# A nanobody against a UBA domain-containing protein

Let's begin with a glutamate. It sits on a target helix, flanked by leucines, and the backbone of our starting nanobody's CDR2 loop gathers around it. The target is a UBA domain-containing protein from Candidatus Dojkabacteria.

Target sequence: MDPKTEFESLKQELIDLGFTQEKLDELLLLGTEEILDIAITSLEQSEDDTALEELANMLQTPPTTQEEAAEKMNKVFTTAYGDNAETKKLELLNQYLKDTIEMTKKSKDLLDRYSQEDPTAIAAIQSNIDDPDAQKIQASLTE

Starting nanobody: QVQLQESGGGLVQAGGSLRLSCAASGNIFSSLLMGWYRQAPGKEREFVAAIGYFGAILYADSVKGRFTISRDNAKNTVYLQMNSLKPEDTAVYYCASRRPRYWGQGTQVTVSS

Structure prediction before any mutation:
């Protein structure tokens, strides 16, 4: 599937799961900042110290406009991925959305089975320790 | 590596306000995405709010509308403005970085009725 077509399909699936447009927009901005972190980690693992120093220097001057912020975010992706930056960015964002969808479905399934007195779900909820990251995803479902 | 230093906790009456600060120093890449978490006695640690260098913001439902997260990128400092405080907001509040995860030492917030 074309990454751009997949992106639109994944957004619709989140809407179908109960995300408002406002919550989806918030999720997408957060997801973009998460995949920036993935791009930087890739550069750290390749030990490209010159590229990392250039990005660190760029980030010491905070953006003053949304256009400048977008340019700085794009610079991270082009530095990490070169000619493939747009395709790789969409692939990473699609994976982020898939992970969010999976976690959202798991939470809904567990709560639905709990309400139907499923013993396996009751035991899982009673024994589960909340993951701080999972709470952020569940919070995104609130309107 | 990043070092996180929280401040601003204390004792406040219900309905009052507090402002927490978290100064990050060290590697800028480790502090691009920052958050606040809290843990009350006998409860699990829970997410409160997160903020990214480029403006991403997320709140837990229990604090939305009462708490405001912000950051000053020039100072690499994240703030949590807590308004309309309730006794159930009583907890140790932790600043955290996101990749890798580092935790501050925590600051106590106590809301008395």
């Amino acid at each position: 599937m074309d990454p751009k077509t997949e992106f639109e399909s994944l957004k619709q699936e989140l809407i179908d799961l109960g995300f408002t447009q406002e919550k989806l927009d918030e999720l997408l901005l957060l997801g973009t900042e998460e995949i920036l972190d993935i791009a930087i980690t890739s550069l750290e693992q390749s030990e490209d110290d010159t590229a990392l120093e250039e990005l660190a220097n760029m980030l010491q001057t905070p953006p003053t406009t949304q256009e400048e912020a977008a340019e700085k975010m794009n610079k991270v992706f082009t530095t990490a991925y070169g000619d493939n930056a747009e395709t790789k960015k969409l692939e990473l964002l699609n994976q982020y959305l898939k992970d969010t969808i999976e976690m959202t479905k798991k939470s809904k399934d567990l709560l639905d089975r709990y309400s139907q007195e499923d013993p396996t779900a009751i035991a899982a909820i009673q024994s589960n320790i909340d993951d701080p990251d999972a709470q952020k995803i569940q919070a995104s479902l609130t309107e | 590596q990043v070092q996180l230093q929280e401040s601003g906790g204390g004792l406040v009456q219900a309905g009052g306000s507090l402002r927490l600060s978290c100064a990050a120093s060290g590697n800028i890449f480790s502090s691009l995405l920052m958050g606040w978490y809290r843990q009350a006695p006998g409860k699990e640690r829970e997410f409160v709010a997160a903020i990214g260098y480029f403006g991403a913001i997320l709140y837990a439902d229990s604090v939305k509308g009462r708490f405001t997260i912000s950051r000053d990128n020039a100072k690499n400092t994240v703030y949590l403005q807590m308004n309309s405080l309730k006794p159930e907001d009583t907890a140790v509040y932790y600043c955290a970085s996101r990749r890798p995860r580092y935790w501050g030492q925590g600051t106590q917030v106590t809301v008395s009725s």

Numbering runs sequentially along each chain, without an antibody scheme, which makes our glutamate Glu33. The structures here are computed, so every effect on binding is a prediction rather than a measurement. Each round makes substitutions in the parent sequence, the best design so far.

## F29Q, F54M, R99I

The binder's Phe29 lies against target Ile40, Leu52, Leu55, Ala56 and Leu59. Its Phe54 touches a patch including Leu36, Pro63 and Met73, and its Arg99 touches Asp37. Under these substitutions, predicted affinity falls sharply. No reliable pose emerges. Losing aromatic packing may be responsible, but we cannot separate the changes.

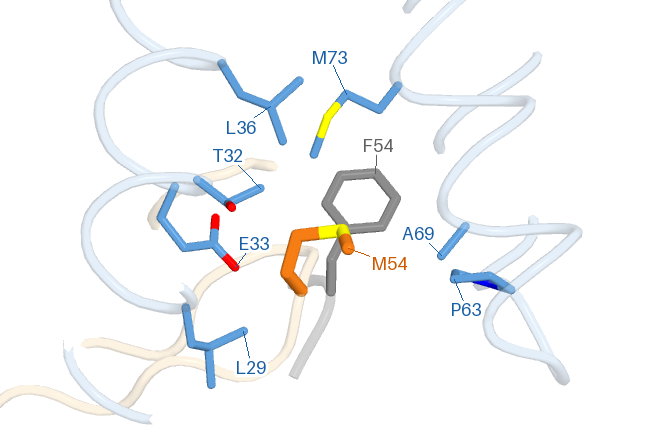
F54M near target Glu33, Leu36, Pro63 and Met73, with the old side chain gray, the new one orange and target residues blue. The close-ups each come from a single predicted structure, whose polar contacts are dashed; a bond that most other predictions lack is treated as absent in the text.

## G52F, A56T, L58R

Binder Gly52 only grazes Glu33, Ala56 touches Leu29, Leu30 and Glu33, and Leu58 rests on Lys136. Predicted affinity following these substitutions turns out higher, and we keep them all. The pose shifts: Phe52 covers Leu30 and Glu33, Thr56 adds a hydrogen bond to Glu33, and Arg58 meets Leu30. Together they probably enclose this helix better.

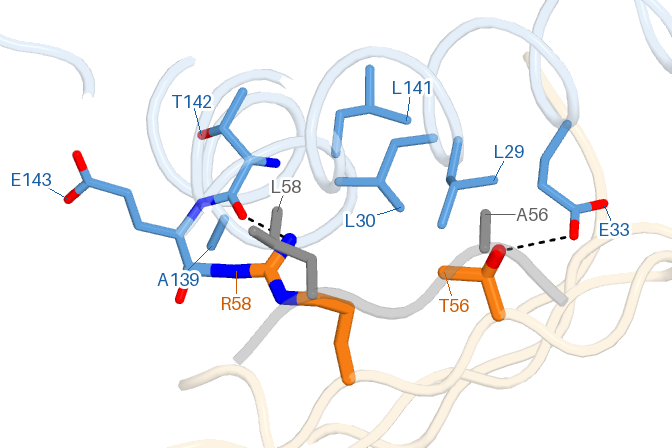
A56T and L58R near target Leu29, Leu30 and Glu33.

## R98N

In CDR3, Arg98 forms salt bridges with target Asp37 and Glu44 and hydrogen-bonds to Thr41. Modelled binding after R98N is much weaker. Asn98 holds no lasting contact, and the binder moves. A short, neutral side chain presumably cannot span these acids or complement their charge.

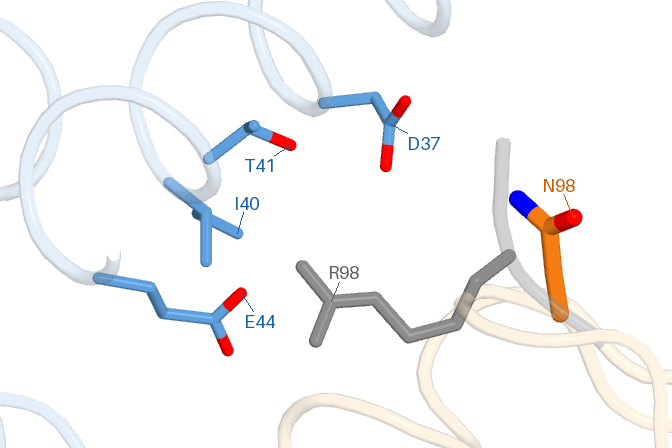
R98N near target Asp37, Thr41 and Glu44.

## F52G, T56A, R58N

Binder Phe52 and Thr56 both touch Leu30 and Glu33, while Arg58 touches Leu30. This variant's predicted binding strength seems lower than the parent's. Gly52 scarcely reaches Glu33, Ala56 lacks the hydroxyl that bonded to it, and Asn58 turns to Lys136. We have largely undone the earlier gain, probably by uncovering the helix again.

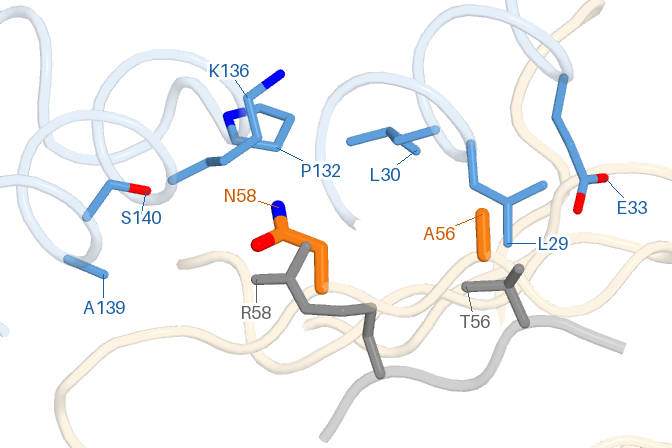
T56A and R58N with target Leu30, Glu33 and Lys136.

## L32F

In CDR1, Leu32 sits against target Leu36 and Ile40. We evaluate L32F and get a binder predicted to be looser than its parent. Phe32 reaches Ile40 and Leu59, but the pose shifts and binder Tyr53 loses its backbone bond to Glu33. The ring may be too bulky here.

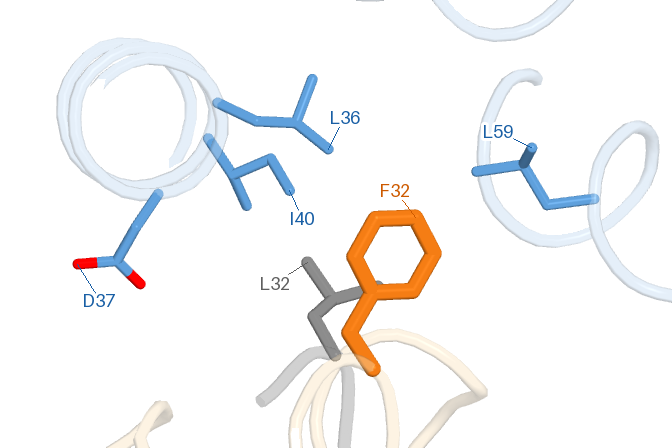
L32F among target Leu36, Ile40 and Leu59.

## R99S

The binder's Arg99 makes a salt bridge with Glu34 and a backbone bond to Asp37. Modelling R99S suggests poorer binding. Ser99 bonds only to Asp37, and the pose shifts. Lost reach may contribute, though the contacts do not settle the cause.

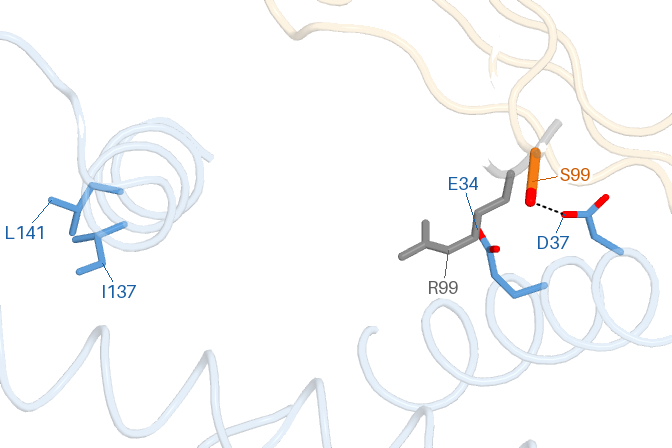
R99S near target Glu34 and Asp37.

## L32I, F52G, F54M

Binder Leu32 touches Leu36 and Ile40, Phe52 covers Leu30 and Glu33, and Phe54 spreads across Thr32, Glu33, Leu36, Pro63, Ala69 and Met73. Under these substitutions, computed affinity drops steeply. Ile32 keeps leucine's partners, but Gly52 leaves Leu30, and Met54 retains only Glu33 and Ala69. The missing rings are the likelier explanation.

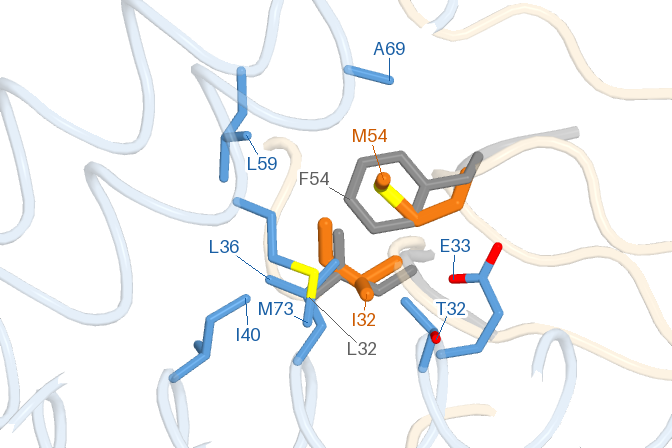
F54M and L32I with target Glu33, Leu36, Ile40 and Met73.

## Y53R

The binder's Tyr53 lies against Leu36, Leu59, Pro63 and Lys72, with hydrogen bonds to Glu33 and the backbone of Leu59 and Thr61. Predicted affinity following Y53R turns out far lower. The model finds no convincing pose. A flexible, charged chain probably suits this largely nonpolar pocket poorly.

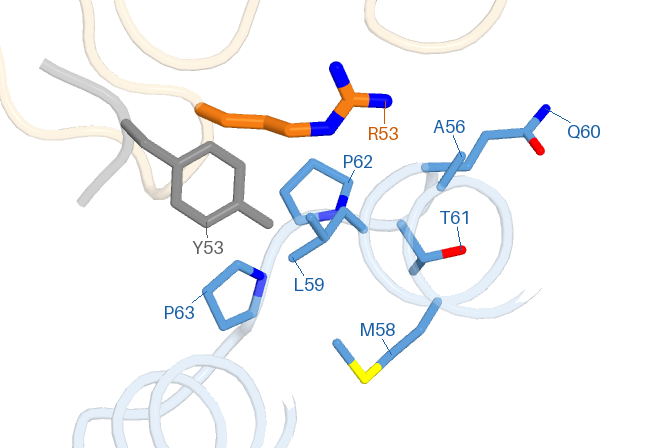
Y53R near target Leu59, Thr61 and Pro63.

## L32I

We return to binder Leu32, on Leu36 and Ile40, and change it alone. Predicted binding after L32I is stronger, giving us a new parent. Ile32 touches Asp37 and Ile40, while Tyr53 gives up its bond to Thr61. Branching nearer the backbone may fit this helix better, although the contacts show no obvious gain.

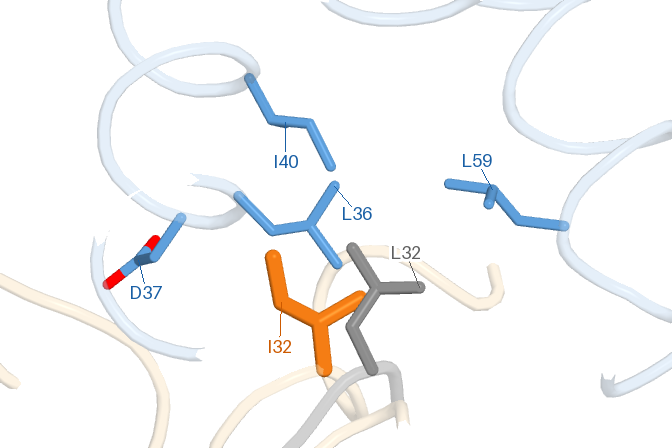
L32I near target Leu36, Asp37 and Ile40.

## I28T, I32L, F52G

Binder Ile28 rests on target Ala56, Leu59 and Gln60, Ile32 on Asp37 and Ile40, and Phe52 on Leu30 and Glu33. The variant's modelled binding strength seems far below the parent's. Thr28 finds no steady partner, Leu32 returns to Leu36, and Gly52 hardly touches anything. Reduced nonpolar packing in both loops plausibly adds to the cost of reversing L32I.

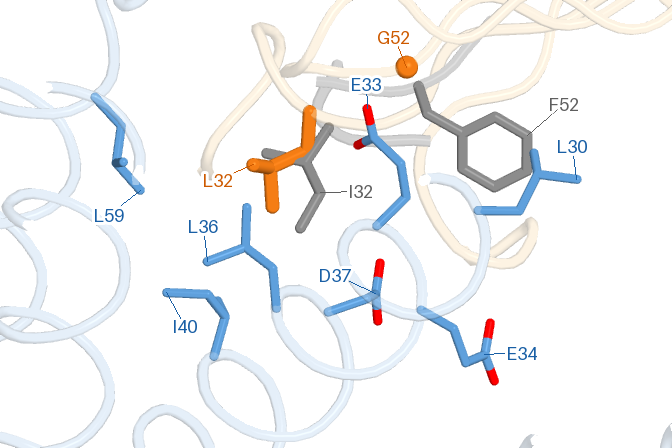
I32L and F52G with target Leu30, Glu33, Leu36 and Ile40.

## L33N, R99N, R101K

The binder's Leu33 only brushes Glu34 and Asp37. Its Arg99 forms salt bridges with Glu34 and Asp133 but lies near the like-charged Lys136, and Arg101 also pairs with Asp133. Evaluating these substitutions, we get a binder predicted to be tighter, and we carry them all forward. Asn33 hydrogen-bonds to Asp37, Asn99 bonds to Glu34 and Asp37, and Lys101 has no steady contact. Compact amides may suit this acidic helix face, though no substitution earns the credit alone.

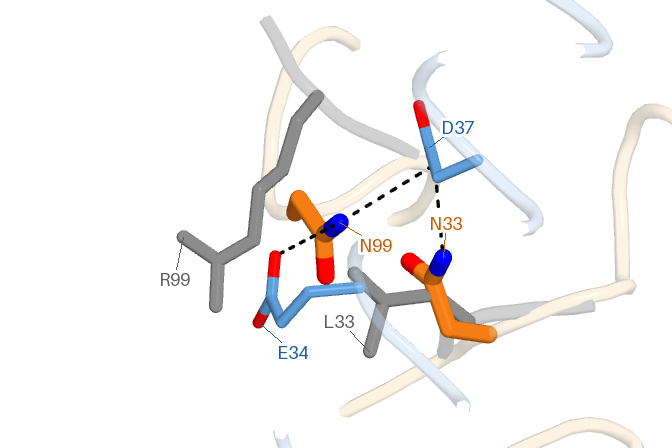
R99N and L33N beside target Glu34 and Asp37, with the old binder laid onto the new pose.

## F52Y, Y53W, G55R

Binder Phe52 covers Leu30 and Glu33, Tyr53 occupies its pocket by Leu59, and Gly55 bonds to Glu33 through its backbone. Modelling these substitutions suggests poorer binding. Tyr52 gains a bond to Glu34, Trp53 reaches Ala69 and Met73, and Arg55 keeps the backbone bond. But Phe54 loses its packing on Thr32, Glu33 and Leu36, so the added bulk may displace a useful neighbor.

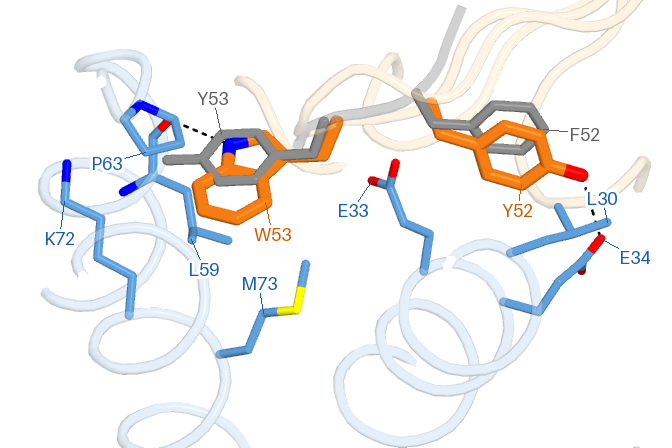
Y53W and F52Y with target Glu34, Leu59, Pro63 and Met73.

## F52I

Now binder Phe52, on Leu30 and Glu33, changes alone. Under F52I, predicted affinity goes down sharply. Ile52 touches only Glu33, and binder Ile32 and Asn33 lose hold of Asp37. Hydrophobicity alone seems insufficient: the ring's reach and flat shape probably matter.

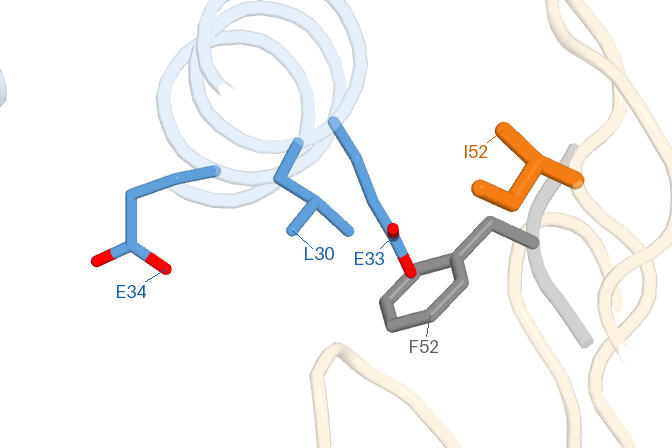
F52I near target Leu30, Glu33 and Glu34.

## G55I, R58K, R98I

Binder Gly55 bonds to Glu33, Arg58 touches Leu30 near Lys136, and Arg98 engages Asp37, Thr41 and Glu44. Computed affinity following these substitutions turns out much lower. There is no trustworthy pose to inspect. Losing Arg98 could suffice, given what R98N does, but the others may contribute.

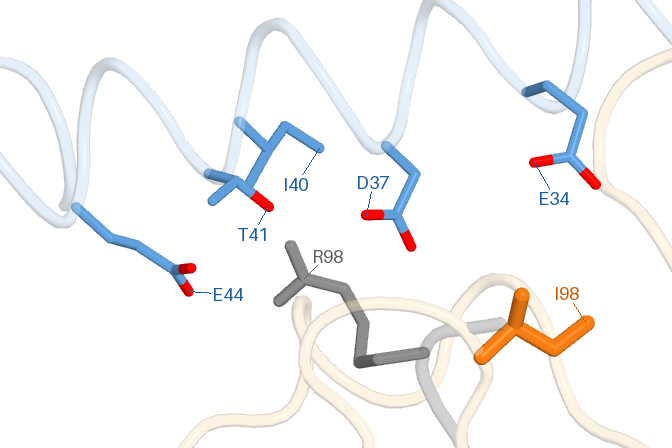
R98I near target Asp37, Thr41 and Glu44, with the variant laid onto the earlier design's pose.

## I28F, I32Y, F54Y

Binder Ile28 touches Ala56, Leu59 and Gln60, Ile32 touches Asp37 and Ile40, and Phe54 fills the patch around Leu36 and Pro63. Expected binding after these substitutions is far weaker. Tyr32 gains a bond to Asp37, but Asn33 loses its own. Phe28 leaves Ala56, and Tyr54 leaves Leu36 and Pro63. The larger side chains may simply crowd the interface.

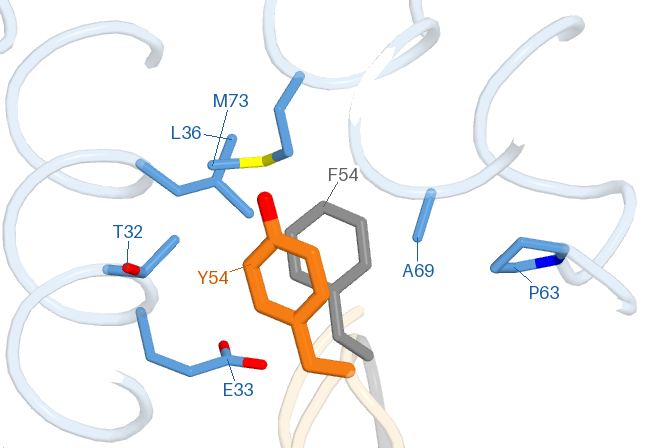
F54Y among target Leu36, Pro63, Ala69 and Met73.

## Y53V, G55S, R58D

Binder Tyr53 reaches from Leu36 and Leu59 to Pro63 and Lys72, Gly55 bonds to Glu33, and Arg58 touches Leu30. Predicted binding strength for this variant seems far lower than the parent's. The pose shifts, and Asp58 forms a salt bridge with Lys136. However, Val53 no longer reaches Pro63 or Lys72, and Ser55 trades Glu33 for Pro62. The new charge pair apparently cannot compensate.

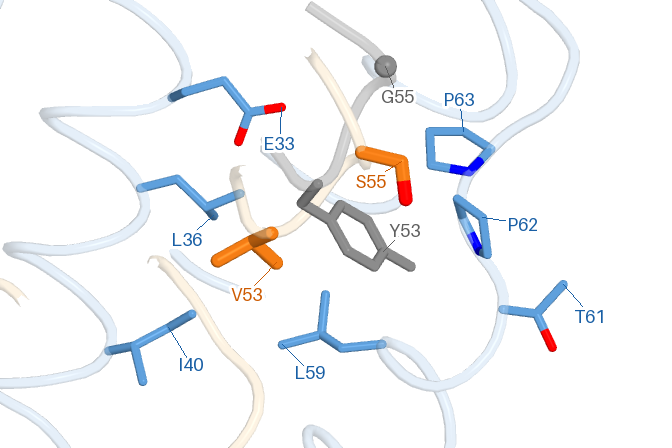
Y53V and G55S with target Glu33, Leu59, Pro62 and Pro63.

## N99D

The binder's Asn99 hydrogen-bonds to Glu34 and Asp37. We evaluate N99D, and the binder is predicted to be about as tight as its parent, which we retain. Asp99 loses those bonds and sits near both acids. We might expect repulsion to hurt, and the contacts do not explain this tolerance.

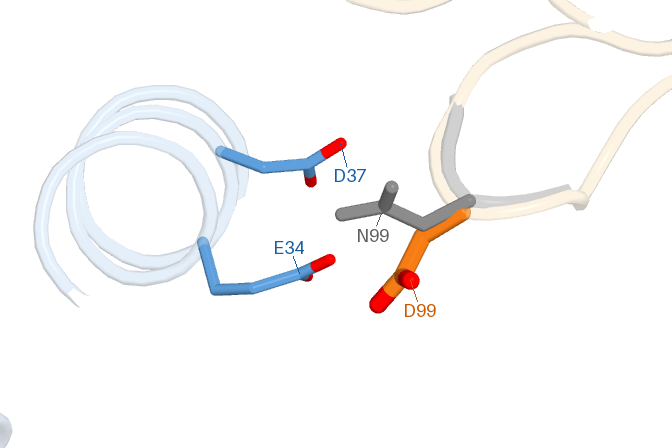
N99D beside target Glu34 and Asp37.

## What this target wants

The best design overall carries L32I, L33N, G52F, A56T, L58R, R99N and R101K. It has a confidently modelled interface and is predicted to bind far better than our starting nanobody.

Final sequence: QVQLQESGGGLVQAGGSLRLSCAASGNIFSSINMGWYRQAPGKEREFVAAIFYFGTIRYADSVKGRFTISRDNAKNTVYLQMNSLKPEDTAVYYCASRNPKYWGQGTQVTVSS

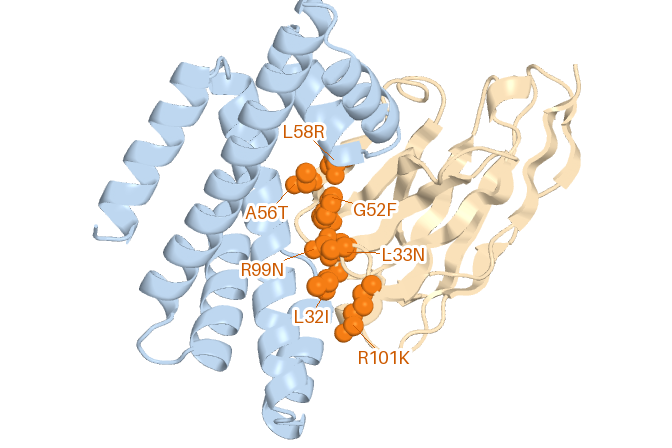
The final complex, with the target pale blue, the binder pale orange and side chains that differ from the start as orange spheres.

The predictions favor a CDR2 that wraps target Glu33 in backbone hydrogen bonds, with Phe52 covering Leu30 and Tyr53 filling the pocket by Leu59 and Pro63. They also favor Arg98 between target Asp37 and Glu44, and Ile32 against Ile40. Each of these binder side chains has support from a single substitution.

The evidence is less direct for binder Ile28, Phe29 and Phe54 on the nonpolar patches, and for Gly55, Thr56 and Arg58, because they change only in groups. The same holds for Asn33 and Asn99 facing the acidic helix, and position 99 also tolerates aspartate.

The models argue against removing the CDR2 rings, putting an aromatic at position 32, or giving up Arg98. They also caution against adding a hydrogen bond or salt bridge at the expense of the packing around it.